# Substitutions in a minibinder against a bacterial 4Fe-4S ferredoxin-type protein

The surface covered by the binder consisted mostly of loops, with a hydrophobic patch of isoleucine, cysteine and proline bordered by acidic side chains. It belonged to a bacterial 4Fe-4S ferredoxin-type domain-containing protein, which the 91-residue minibinder met with its third and fourth helices.

Target sequence: MLYFYYKNNKGVKMAVKITDICINCGACIDECPVEAIVDDSENPTGEEIYYVYPDKCVECVGYYDTPACAEACPTEGCIVWDECKPGQTCREDRGEPGTPVIE

Starting binder sequence: SIYARMEADFRREGLRILREARREGKSEREVVRRLIRIHRRYMGGRPEDFAERIFEAFIRHFGRLSPKELERRFVKIIRKFVREVRRKANQ

Predicted structure:
Amino acid sequence: MLYFYYKNNKGVKMAVKITDICINCGACIDECPVEAIVDDSENPTGEEIYYVYPDKCVECVGYYDTPACAEACPTEGCIVWDECKPGQTCREDRGEPGTPVIE
Amino acid sequence: SIYARMEADFRREGLRILREARREGKSEREVVRRLIRIHRRYMGGRPEDFAERIFEAFIRHFGRLSPKELERRFVKIIRKFVREVRRKANQ
């Protein structure tokens, strides 16, 4: 029963999100310690921005004090907190969904 | 439109800077300085507050790509810069 729940849980693990003000400068992609970021040509949504795979992102828990992608991004407010869902690795110090990771 | 001209002017001059820098072996810092200068000249330094950081990140991350790929990515950044200038002007 429990393992079946895990296999059928379509809840997207959402940690940080790159928004539509992304300028495609490439600053973030090499900073991700778990390689959760792909460039705009690989973005599964079809948007012309970089993309964070939510099921790979861990909000840099265990790696850095603040999400490294957000610190590297030169566009203020571009990278925001997304929903933290049950079973996700989420920071205790995270902000509300939709608010910038770096204020 | 004024925004289309702004984009075309900056694209033309920015591509020239990138091509000259590759031919002459200019440092990344020199390339960024020149891009900032034309950004000020052709876009009035708009949008304010982050163009220098964006050019620095762009050249650091993509500066060693093939000329074709570097230029393709540069044109995309310029298009987005002009879009942001237009968007803020309509606020």

All structures and all changes in binding were computed predictions, and none was checked by experiment. Each mutant was made from, and compared with, the best design up to that point, termed the reference.

## K80G

Binder K80, on helix 4, lay against target I23 and N24 and hydrogen-bonded to N24 and the backbone of C22 and E48. Replacing it with glycine gave a large predicted loss, with no reliable bound arrangement. Glycine has no side chain to make these contacts and may also have loosened the helix. The starting design remained the reference.

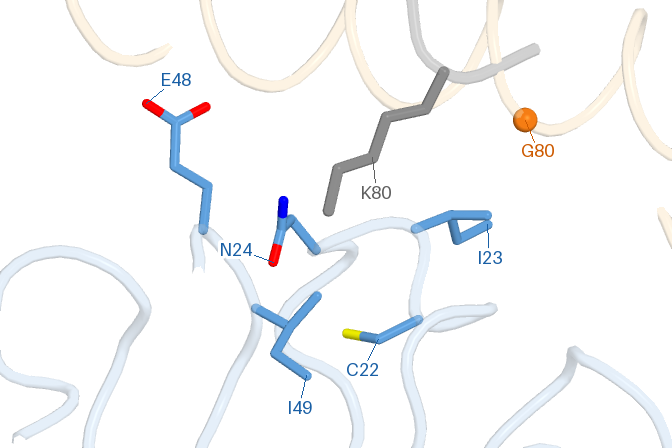
K80G beside target C22, I23, N24 and E48, with the old side chain in gray, the new residue in orange and target residues in blue. Dashes in these pictures mark polar contacts in a single prediction; some don't hold up in repeat predictions, and the text doesn't count them.

## A57F/I77F

Phenylalanine replaced both binder A57, which rested on target C25 and A27 from helix 3, and binder I77, which met target I23, N24 and C25 from helix 4. The mutant came out far behind in the prediction and could not be placed with confidence. Two added rings may have crowded target C25, although their effects were not separated.

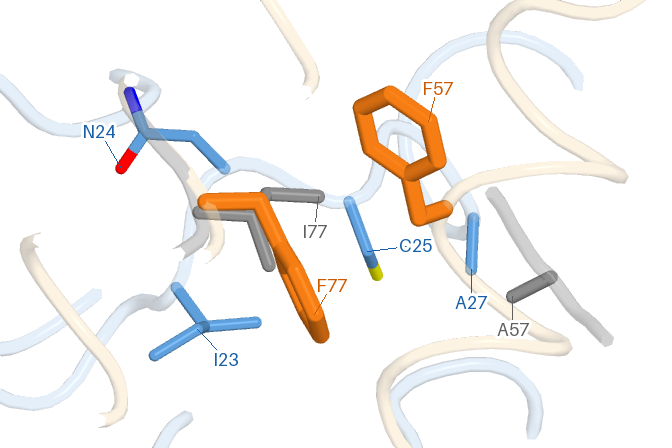
A57F/I77F overlaid on the reference pose, with target I23, N24, C25 and A27.

## K80Q

Glutamine was substituted for binder K80, the lysine bonded to target N24 and the backbone of C22 and E48. A large predicted loss followed, and the binding mode was uncertain. Glutamine can donate hydrogen bonds but is shorter and neutral. Taken with K80G, this suggested that the site needed the reach or charge of lysine.

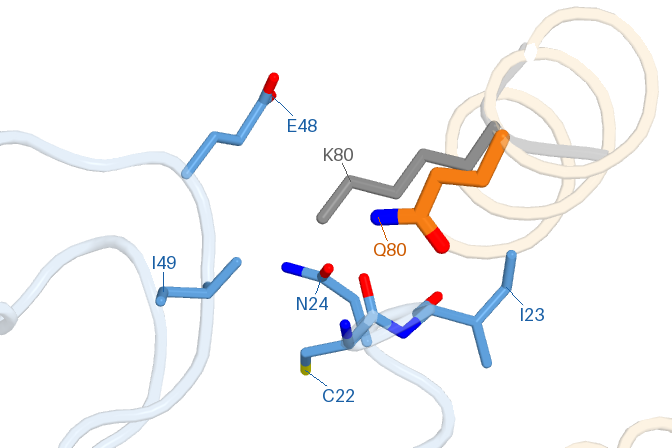
K80Q overlaid on the reference pose, with target C22, I23, N24 and E48.

## I54A

Binder I54, on helix 3 against target I23 and P74, was shortened to alanine. The mutant came out ahead in the prediction and became the reference. A54 still met target P74, while binder F50 gained contact with target I23 and P74, and binder R53 added a hydrogen bond to the backbone of target A72. Binder I77 no longer reached target N24. The smaller side chain probably let its neighbours settle closer to the target.

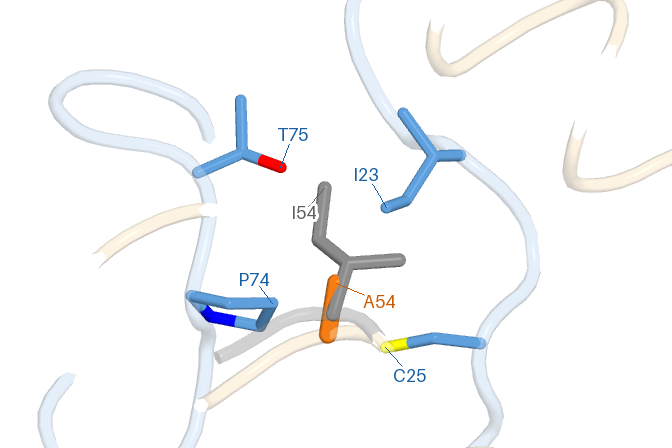
I54A with target I23, C25, P74 and T75.

## F50W/F62W

Two phenylalanines of binder helix 3 became tryptophan: F50, which covered target I23, P74 and T75, and F62, which lay on target C25 and G26. The predicted loss was large, and no dependable complex emerged. The bulkier ring may have fitted poorly at either site or at both.

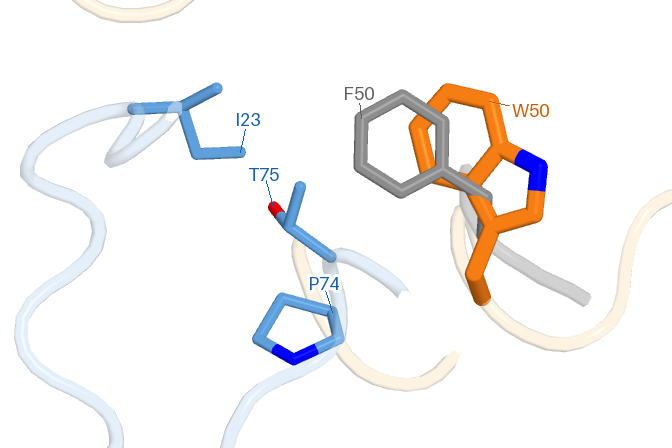
F50W from the double mutant, overlaid on the reference pose, with target I23, P74 and T75.

## F50L/F58V

Smaller aliphatic residues replaced binder F50, over target I23, P74 and T75, and binder F58, which only grazed target C25. This pair fell far behind in the prediction, leaving the binder's position unresolved. Lost aromatic packing, against the target or within the binder, was a plausible cause, but neither substitution was tested alone.

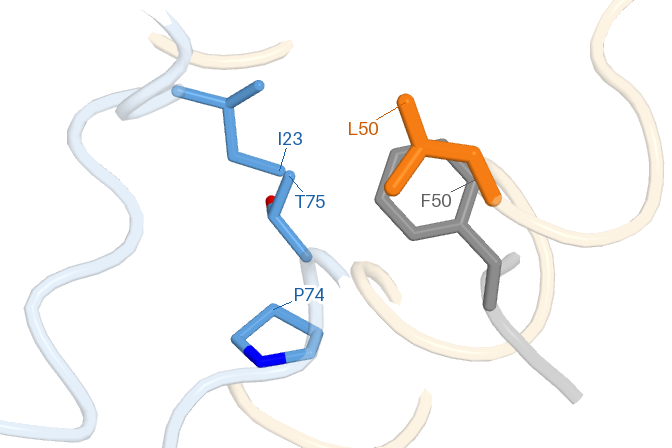
F50L with target I23, P74 and T75.

## R53K/A57F

Binder R53, which touched target P74 and hydrogen-bonded to the backbone of E71, A72 and C73, became lysine. Binder A57, against target C25 and A27, became phenylalanine. The result was a large predicted loss, without a trustworthy model of the complex. Lysine keeps the charge but lacks the broad guanidinium group that can span neighbouring carbonyls. That difference, crowding by F57, or both could have been responsible.

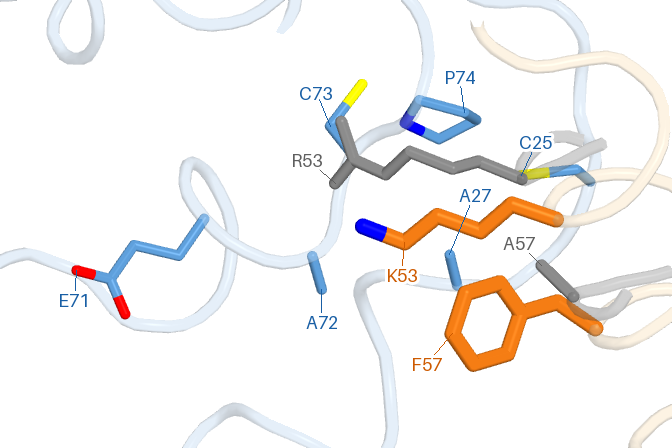
R53K/A57F with target C25, A27, E71, A72, C73 and P74.

## R87L

Leucine replaced binder R87, which leaned on target I21 from near the end of helix 4. The mutant came out behind in the prediction. L87 made no stable target contact, binder E84 left target T75, and binder F81 gained contact with target I23. These shifts suggested that leucine, perhaps ill suited to this peripheral site, altered how the helix sat.

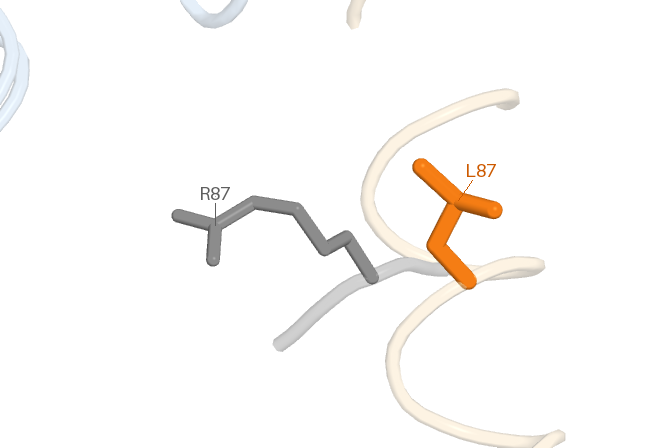
R87L with the reference binder overlaid on the new pose and no target residue near enough to be drawn.

## F62N

Binder F62, whose ring lay on target C25 and G26, was changed to asparagine. This produced a large predicted gain, and I54A/F62N became the reference. N62 only brushed target C25, so the contacts did not account for the gain. A small polar amide may have suited the exposed loop backbone better than an aromatic ring.

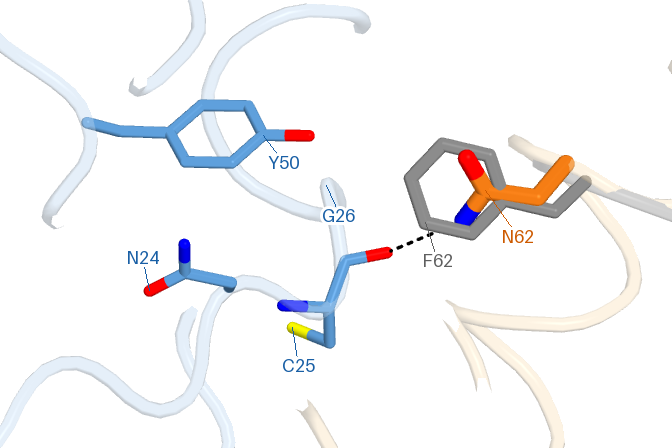
F62N with target N24, C25, G26 and Y50.

## R79M/R87H

Binder R79, salt-bridged to target E48, became methionine, and binder R87, against target I21, became histidine. Predicted binding was essentially unchanged, and the reference was kept. Neither new residue held a steady target contact. Binder K76 also lost contact with target N24, and binder K88 its salt bridge to target E76. These peripheral interactions appeared dispensable, so losing the I21 contact was unlikely to explain R87L by itself.

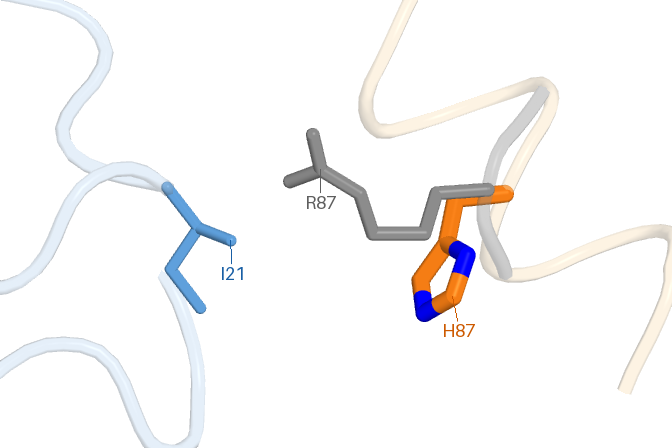
R87H with target I21.

## R53L/R83L

Leucine replaced two binder arginines that bonded to the target backbone, R53 at E71, A72 and C73, and R83 at D20. The prediction put this mutant far behind and gave it no well-defined placement. A leucine side chain cannot form hydrogen bonds. Removal of the more extensive R53 network was the likelier cause, though it was not isolated.

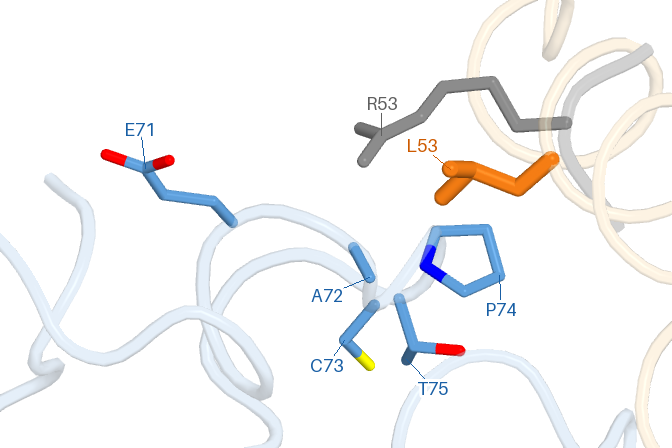
R53L from the double mutant, overlaid on the reference pose, with target E71, A72, C73 and P74.

## K76Y/F81W

Binder K76, which touched target N24 and formed salt bridges with D40 and E48, became tyrosine. Binder F81, in marginal contact with target I23, became tryptophan. Together they caused a large predicted loss. Y76 still met target N24 and hydrogen-bonded to the side chain and backbone of E48, but the salt bridges were gone, and W81 only skimmed target I23. Neutral hydrogen bonds may have been a poor exchange for charge pairing, or W81 may have disturbed the binder's own packing.

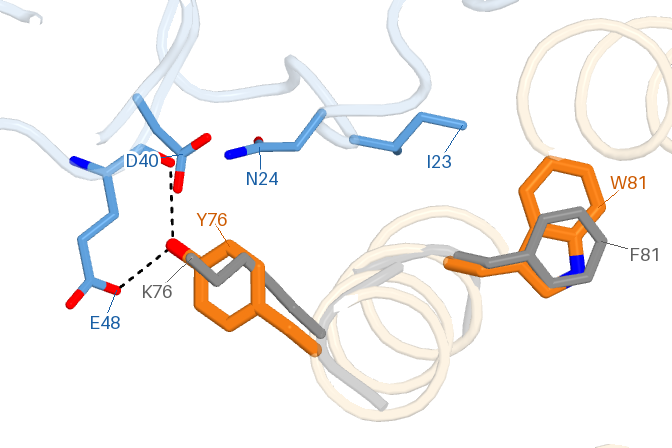
K76Y/F81W with target I23, N24, D40 and E48.

## R73L/R87W

Binder R73, paired with target D39, became leucine, while binder R87, beside target I21, became tryptophan. The mutant trailed far behind in the prediction, with no convincing docked arrangement. Loss of the salt bridge and a bulky ring at the rim were both possible causes. The pair also reduced the positive charge facing an acidic target.

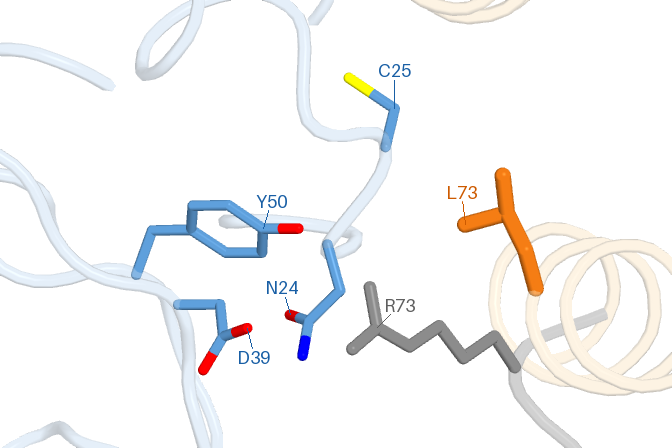
R73L from the double mutant, overlaid on the reference pose, with target N24, C25, D39 and Y50.

## R83E

Glutamate reversed the charge of binder R83, which hydrogen-bonded to the backbone of target D20. The mutant came out about level in the prediction and was not carried forward. E83 had no persistent target contact, and binder K76 lost contact with target N24. This tolerance supported the inference that R53 mattered more in R53L/R83L.

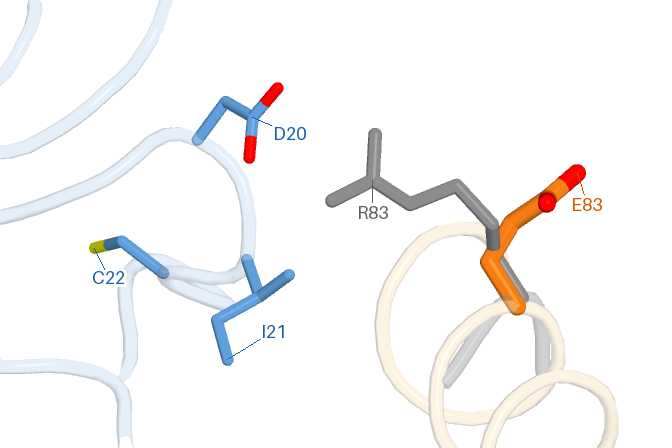
R83E with target D20, I21 and C22.

## K76R/I77F

Arginine replaced binder K76, which touched target N24 and bridged D40 and E48, and phenylalanine replaced binder I77, which lay on target I23 and C25. The pair gave a predicted gain and joined I54A/F62N in the reference. R76 kept both salt bridges, though not the N24 contact, and F77 covered target I23 and C25. Binder K88 lost its salt bridge to target E76.

The ring may have filled the hydrophobic patch more fully, or arginine may have spanned the acids better. Because F77 was accepted here, A57F became the likelier fault in A57F/I77F, although the surrounding sequence differed.

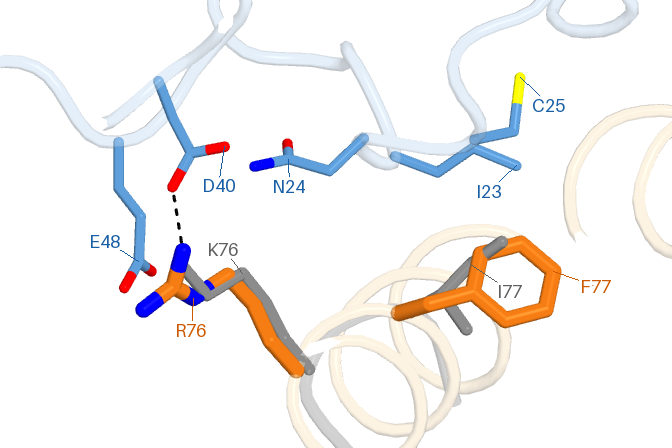
K76R/I77F with target I23, N24, C25, D40 and E48.

## F77W

Binder F77, seated on target I23 and C25, was enlarged to tryptophan. A large predicted loss resulted, and the reference was retained. W77 kept both contacts and hydrogen-bonded to the backbone of target I23, while binder E84 reached target I23 and binder K88 regained target E76. However, binder N62 and R83 lost the hydrogen bonds they had made in the reference to the backbone of target C25 and D20, respectively, and binder R76 no longer lay closely against target E48. The larger ring probably pushed neighbouring parts of the interface out of place.

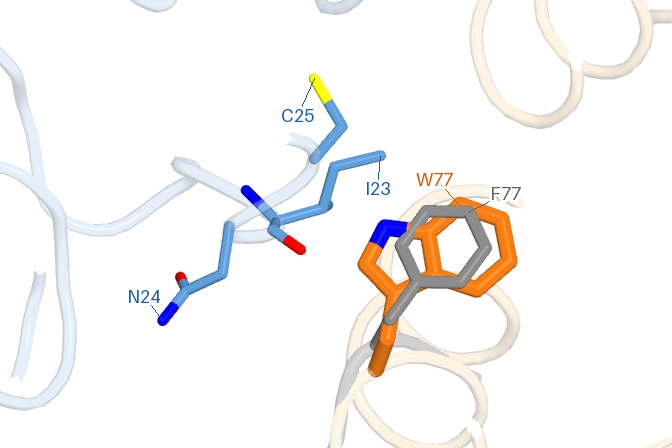
F77W with target I23, N24 and C25.

## I54A/F62N/K76R/I77F and the preferences of the target

The best design overall carried I54A/F62N/K76R/I77F. It came out far ahead of the start in the prediction, and its interface was modelled with confidence.

Final binder sequence: SIYARMEADFRREGLRILREARREGKSEREVVRRLIRIHRRYMGGRPEDFAERAFEAFIRHNGRLSPKELERRFVRFIRKFVREVRRKANQ

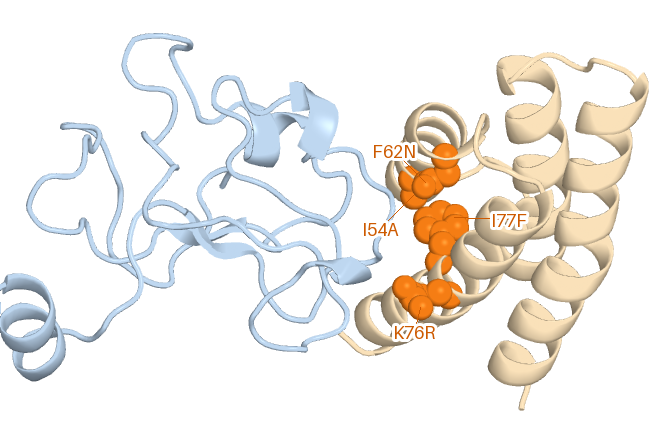
The final complex, with the target in pale blue, the binder in pale orange and the side chains that differ from the start as orange spheres.

Over the hydrophobic patch of target I23, C25 and P74, the predictions favored closely matched sizes: phenylalanine at binder positions 50, 58 and 77, and alanine at 54 and probably 57. Beside the backbone of target C25, they strongly preferred asparagine to phenylalanine at binder position 62.

Around this patch they favored long, positively charged side chains. The clearest case was binder K80, at target N24 and the backbone of E48. Paired substitutions also pointed to binder R53 at the backbone of target E71 to C73, arginine or lysine at binder position 76 between target D40 and E48, and possibly binder R73 at target D39. Binder positions 79 and 83 were more permissive.

The predictions disfavored glycine or glutamine at binder position 80, tryptophan at 77 and leucine at 87. On the weaker evidence of double mutants, they also argued against resizing binder F50, enlarging A57, replacing R53, or removing the charge at 73 or 76.